# Nanobody design against a Succinivibrionaceae anti-sigma factor antagonist

The starting design was a 125-residue nanobody that sat against a mostly helical face of an anti-sigma factor antagonist from Succinivibrionaceae. All structures and outcomes here were predicted by computer, and none was measured.

Target sequence: MQVTTSKLENKTLFAIDGRIDATTAPQLENTMLGKTQEASEAVLVDFSNVEYISSAGLRTMLKLAKLCNSKKLALRLFGLKPNVLEVFKVSGFSGIIKINADLNEALSSL

Starting nanobody: QVQLVESGGGSVQAGGSLRLSCAASGTISSIYAMGWFRQAPGKEREGVAALNTRTGETYYADSVKGRFTVSLDNAKNTVYLQMNSLKPEDTALYYCAAGRPWLDDPGWEDYVDYWGQGTQVTVSA

This is the structural model for those sequences.
Amino acid sequence: MQVTTSKLENKTLFAIDGRIDATTAPQLENTMLGKTQEASEAVLVDFSNVEYISSAGLRTMLKLAKLCNSKKLALRLFGLKPNVLEVFKVSGFSGIIKINADLNEALSSL
Amino acid sequence: QVQLVESGGGSVQAGGSLRLSCAASGTISSIYAMGWFRQAPGKEREGVAALNTRTGETYYADSVKGRFTVSLDNAKNTVYLQMNSLKPEDTALYYCAAGRPWLDDPGWEDYVDYWGQGTQVTVSA
């Protein structure tokens, strides 16, 4: 699992590649929560190369959402593959974290 | 808003059984997890059992596996905790809990949106 961080104007973009499970979630959490401390305006998370997410991964996304809320940052996830999106839906995460089809749609929702 | 109404607590001797009930009402369509926490005197509150209200997937703490069963009656929006082979260590204040996200993790306390008032379970030796 790889996570890259970039800036898009005043927004922070995380791109995740691979599996988000109990063995990889700690690295993802440390990177995203750490970089989000310095973020402004919005945090965007690119899921287009994410193949699998476990409950450890969902917990990490909840921690990110809570941090963004406390800092008054918008949070948008985008590019979720159908199997990953289904996990978010049946677990109730699609009702508490905004999910868009792609980057352009995520940017337009801001 | 969701209201949780608990019942079924009480006193029992070790080896006995109790069944807790928690009826949910209000805007329950937003609830994806229901379950039970407990807090013994001098200890932190801990997750006991929970279920995903959509898929039926369940979770149990290691200390209660094989002895406790969580279930849901969708028609009544009521979650149950069947507690068998009770031990003095099970003595605690038991809370019904409900939240919007489901996680198969007993530490989901941070994601609970609604709590009951608690019902006492006392197991004597």

Residues are numbered sequentially along each chain, without an antibody numbering scheme. The nanobody's CDR3 loop made most of the contacts, covering the target's hydrophobic Leu58, Leu62, Phe93 and Ile96 and forming polar bonds with its Ser55, Arg59 and Ser91. Tyr32 in CDR1 lay across target residues 90 to 92. From CDR2, Thr55 rested on the target's Val90 and Asn52 hydrogen-bonded to that residue's backbone.

Round 1. Y111V shortened a CDR3 tyrosine that leaned on the target's Leu62. The modelled interface deteriorated, and the starting design remained the current lead. The variant could not be placed reliably, suggesting that this version of the loop needed the ring's support.

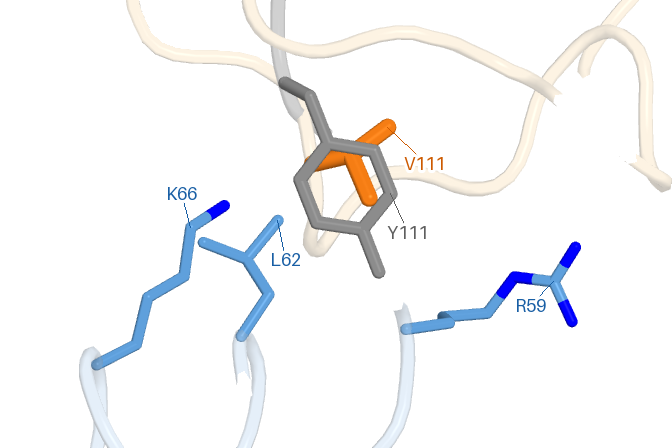
Y111V beside target Arg59, Leu62 and Lys66, with the old side chain in gray, the new one in orange and target residues in blue. Throughout, dashed lines are the polar contacts of just the one model drawn; the text goes by what most predictions agree on, which may be fewer bonds.

Round 2. P101I, W102Y and D104P were made together in CDR3. Pro101 had touched the target's Leu62, Phe93 and Ile96, Trp102 had rested on its Ser91 and shared a backbone hydrogen bond with it, and Asp104 had hydrogen-bonded to its Ser55. The modelled interface improved greatly, making this the current lead. Ile101 kept the proline's partners and added Gly92, Tyr102 retained only the backbone bond, and Pro104 lay against Ser55. The nanobody's Arg100 lost contact with target Ile96. Isoleucine may fill the hydrophobic patch better while the relocated proline steadies the loop, but no single change can be credited.

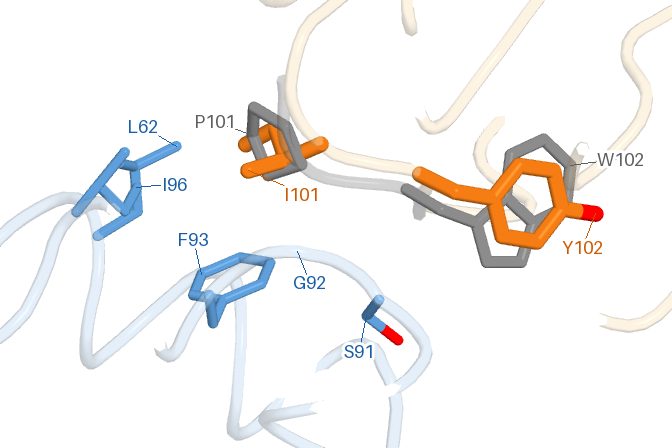
P101I and W102Y with target Leu62, Ser91, Gly92, Phe93 and Ile96.

Round 3. Y111V was tried on the remodelled loop, where Tyr111 still leaned on target Leu62. This time the modelled interface improved, and the variant became the current lead. Val111 only grazed the target's Arg59 and Leu62, but the neighbouring Asp110 gained salt bridges to target Arg59 and Lys66. Removing the ring may have let the aspartate approach, a benefit that apparently depended on the earlier CDR3 changes.

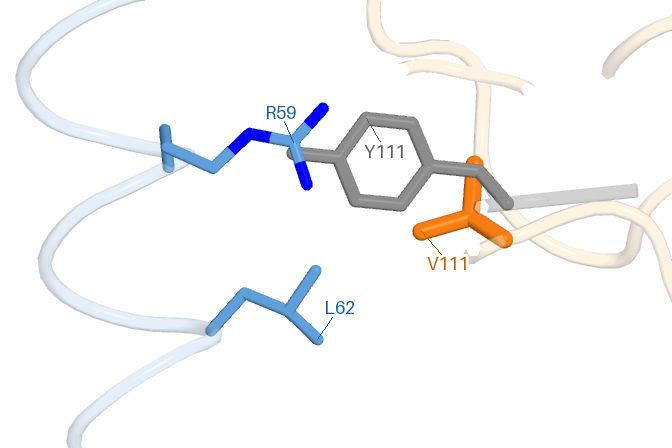
Y111V with target Arg59 and Leu62.

Round 4. R100K exchanged one positive side chain for another at a CDR3 position that just brushed the target's Ser91 and Gly92. The modelled interface was essentially unchanged, so arginine stayed. Lysine made the same faint contacts, implying that arginine's particular head group contributed little.

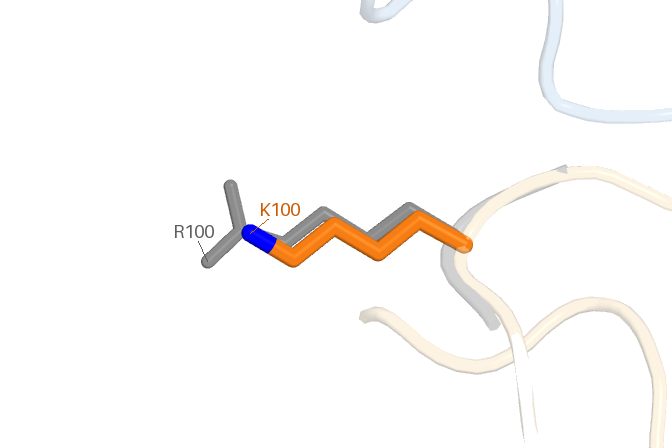
R100K, with no target residue close enough to be drawn.

Round 5. D110N neutralised the CDR3 aspartate that paired with target Arg59 and Lys66. The change was dropped after the modelled interface deteriorated. Asn110 formed neither salt bridge and only skimmed Lys66. Since the two side chains are similar in shape, the negative charge was probably what mattered.

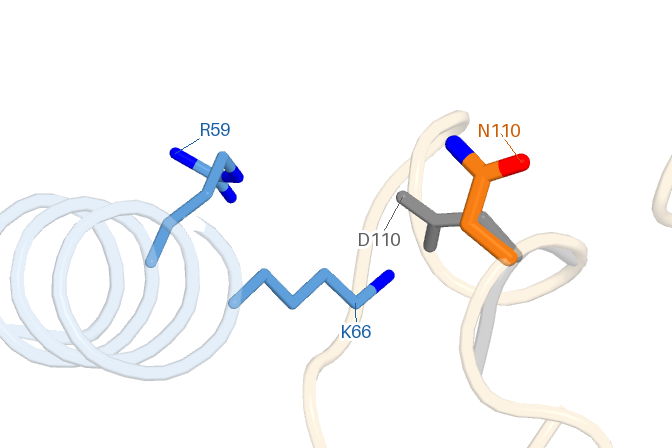
D110N with target Arg59 and Lys66.

Round 6. Y32F, I101N and G107Q altered CDR1 and CDR3 together. Tyr32 had covered the target's Val90, Ser91 and Gly92, Ile101 had filled its hydrophobic patch, and the Gly107 backbone had hydrogen-bonded to its Arg59. The modelled interface deteriorated sharply, and the current lead stood. No dependable placement emerged. A polar asparagine among hydrophobic residues is a plausible cause, though the other changes may have contributed.

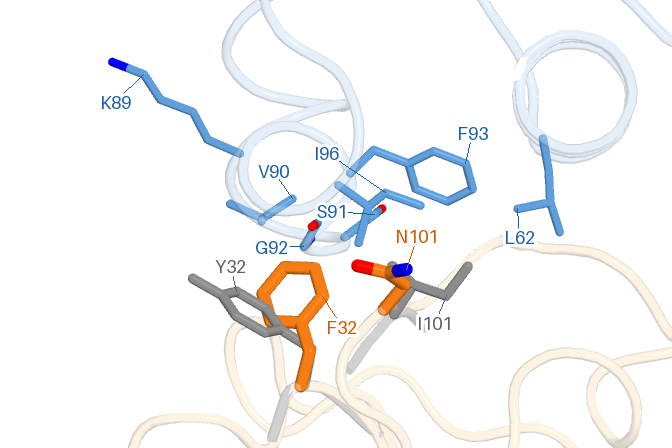
I101N and Y32F laid onto the earlier design's pose, with target Leu62, Lys89 to Phe93, and Ile96.

Round 7. E109V put a small hydrophobic residue in place of a CDR3 glutamate that had no lasting contact with the target. The modelled interface held steady, and glutamate was retained. Valine did not engage the target either, which probably explains the indifference.

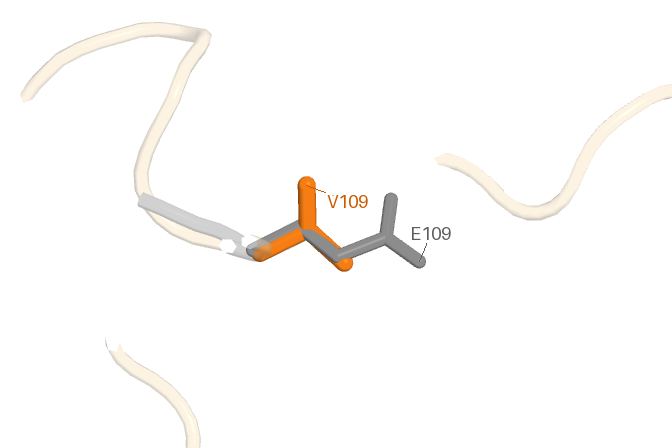
E109V, with no target residue near enough to show.

Round 8. Y32D replaced the CDR1 ring lying over target Val90, Ser91 and Gly92 with a short acid. A large deterioration of the modelled interface ruled it out. The nanobody's position became uncertain. Aspartate probably could not cover this stretch, and its charge would be costly to bury there.

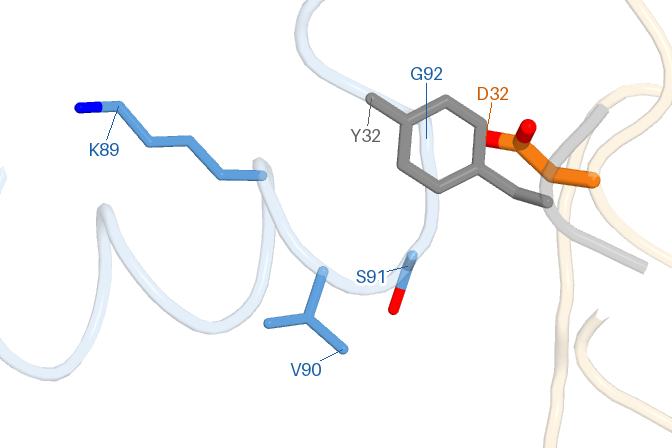
Y32D with target Lys89, Val90, Ser91 and Gly92.

Round 9. L103Y and D110L were paired in CDR3. Leu103 had nestled among the target's Ser55, Leu58, Arg59 and Phe93, while Asp110 had supplied the salt bridges to Arg59 and Lys66. The modelled interface deteriorated severely, and neither change was kept. The prediction settled on no clear arrangement. Crowding at 103 and loss of charge at 110 were both possible causes, which this round could not separate.

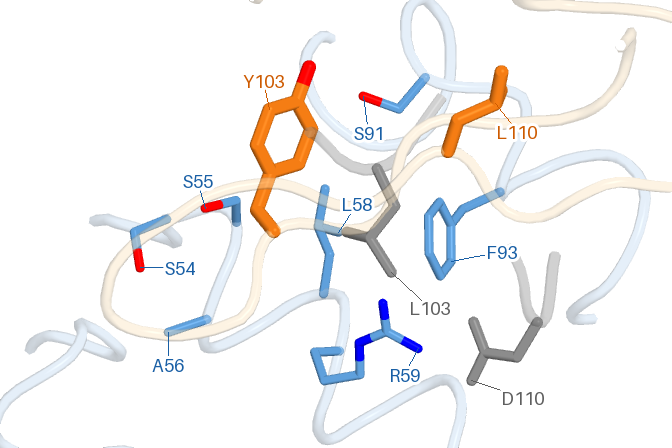
L103Y and D110L laid onto the earlier design's pose, with target Ser54, Ser55, Ala56, Leu58, Arg59, Ser91 and Phe93.

Round 10. Y32K, R100L and I101F were combined. Tyr32 had lain over target residues 90 to 92, Arg100 had brushed Ser91 and Gly92, and Ile101 had met Leu62, Gly92, Phe93 and Ile96. Here the modelled interface deteriorated markedly, leaving the current lead in place. No trustworthy complex was obtained. Phenylalanine may be too bulky for the isoleucine's site and lysine a poor substitute for the tyrosine ring, but their separate effects were unresolved.

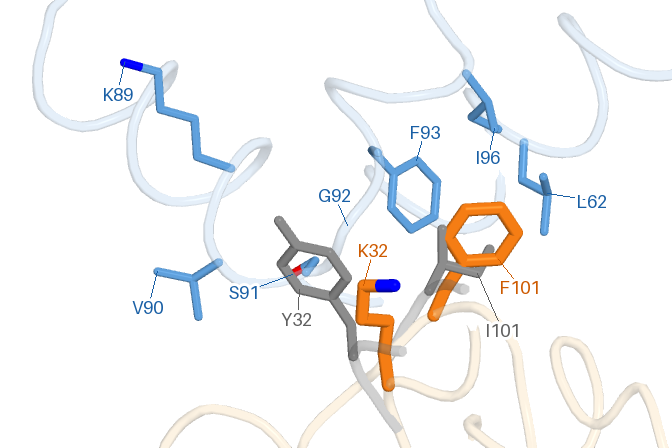
I101F and Y32K with target Leu62, Lys89 to Phe93, and Ile96.

Round 11. P104R introduced a long, positive side chain where the CDR3 proline rested on target Ser55. The modelled interface deteriorated, so proline stayed. Arg104 made a backbone hydrogen bond with Ser55, but the nanobody's Asp110 lost its salt bridge to target Lys66. The loop may have shifted without the proline's rigidity, and extra positive charge may be unwelcome near the target's Arg59.

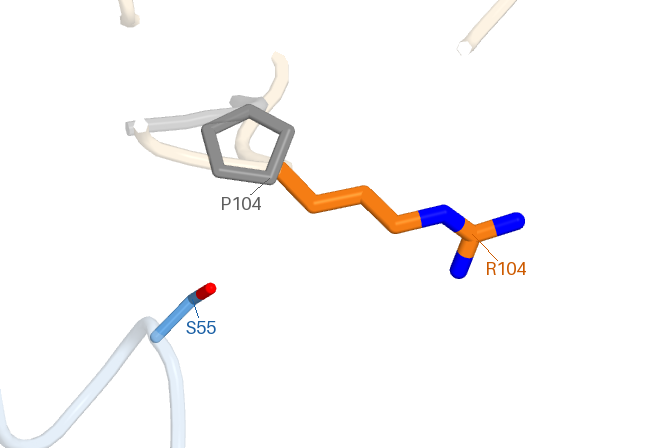
P104R with target Ser55.

Round 12. L103Y was made alone, enlarging the leucine seated among target Ser55, Leu58, Arg59 and Phe93. The result was a steep deterioration of the modelled interface, and leucine was kept. Tyr103 hydrogen-bonded to Arg59 and lay against Arg59 and Leu62, giving up Ser55, Leu58 and Phe93. The nanobody's Asp110 also lost its salt bridges. The ring apparently did not fit the leucine's site, which could by itself account for round 9.

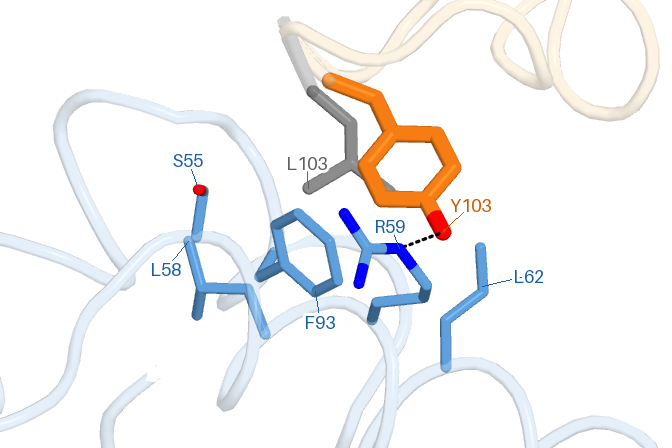
L103Y with target Ser55, Leu58, Arg59, Leu62 and Phe93.

Round 13. R100N and D113N removed opposite charges from CDR3. Arg100 had only grazed target Ser91 and Gly92, and Asp113 had no persistent target contact. With both changes the modelled interface improved, and the variant became the current lead. Asn100 made the same light contacts, and Asn113 stayed clear of the target. The contacts do not explain the gain, nor can it be assigned to either change.

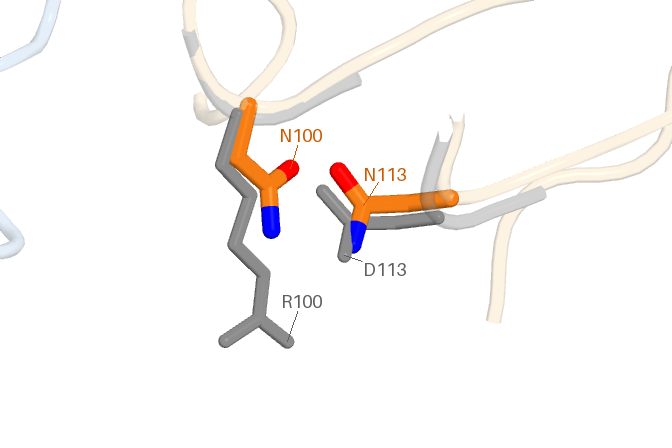
R100N and D113N, with no target residue close enough to be drawn.

Round 14. Y32K was made alone, replacing the CDR1 tyrosine over target Val90, Ser91 and Gly92. It was discarded because the modelled interface deteriorated. Lys32 still reached Ser91 and Gly92 but lost Val90. Its long carbon chain may replace part of the ring's surface, as the short aspartate of round 8 could not, although the two were tried on different leads.

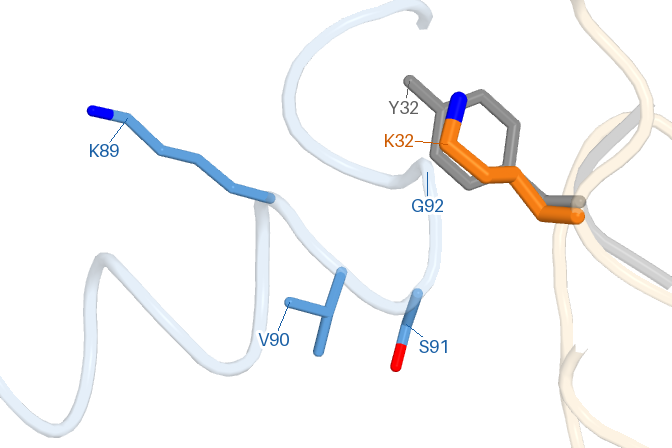
Y32K with target Lys89, Val90, Ser91 and Gly92.

Round 15. Y32Q, I101Y and D105E were introduced together. Tyr32 had covered target residues 90 to 92, Ile101 had occupied the hydrophobic patch, and Asp105 in CDR3 had formed a salt bridge with target Arg59. The modelled interface deteriorated heavily, and all were rejected. The variant had no well-defined placement. Disturbing the packing at 32 and 101 at once seems a likelier cause than lengthening the acid, though this was not isolated.

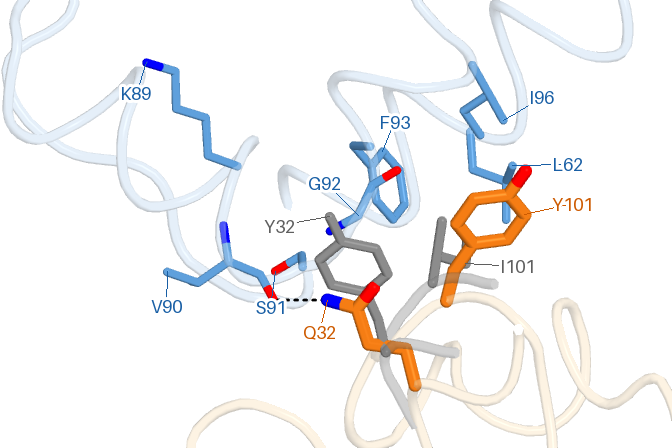
I101Y and Y32Q with target Leu62, Lys89 to Phe93, and Ile96.

Round 16. G107Y added a large ring to the CDR3 glycine whose backbone hydrogen-bonded to target Arg59. There was no appreciable change in the modelled interface, and the current lead was retained. Tyr107 kept the same bond, suggesting that this position works through its backbone and has room for a side chain.

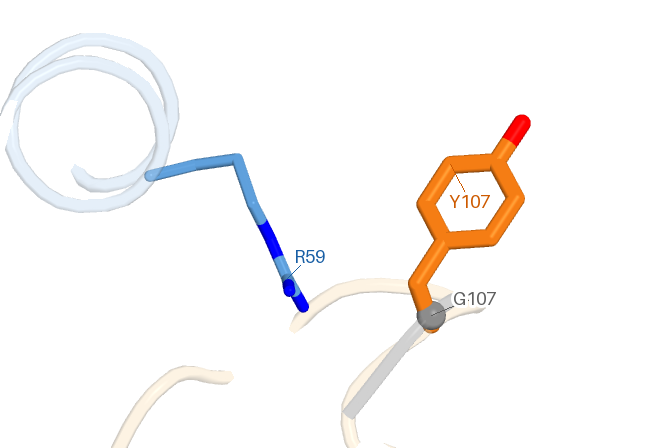
G107Y with target Arg59.

The best design was that of round 13, carrying R100N, P101I, W102Y, D104P, Y111V and D113N. Its interface was confidently predicted and greatly improved over the start. In its model Asp110 paired with target Arg59, though the earlier bridge to Lys66 was not evident.

Final nanobody: QVQLVESGGGSVQAGGSLRLSCAASGTISSIYAMGWFRQAPGKEREGVAALNTRTGETYYADSVKGRFTVSLDNAKNTVYLQMNSLKPEDTALYYCAAGNIYLPDPGWEDVVNYWGQGTQVTVSA

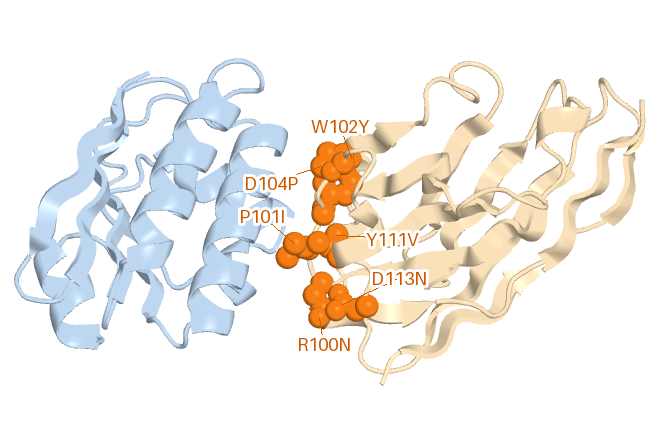
The final complex, with the target in pale blue, the nanobody in pale orange and side chains that differ from the start as orange spheres.

For this target, the predictions favor medium-sized aliphatic side chains on the hydrophobic face: the nanobody's Leu103 against target Leu58 and Phe93, and Ile101 against Leu62, Phe93 and Ile96. Tyrosine at 103 was harmful, while asparagine and aromatic residues at 101 appeared only in combinations that fared badly. The target's Val90 to Gly92 stretch was best covered by Tyr32, supported by Asn52, Thr55 and the backbone of Tyr102, and charged residues at 32 are best avoided.

Near the target's Arg59, the predictions favor negative charge, supplied by the nanobody's Asp105 and Asp110, with a small residue at 111 once the loop carries Ile101, Tyr102 and Pro104. They disfavor neutralising 110 or placing arginine at 104. Nanobody positions 100, 107 and 109 tolerated the single substitutions tried and appear the least demanding.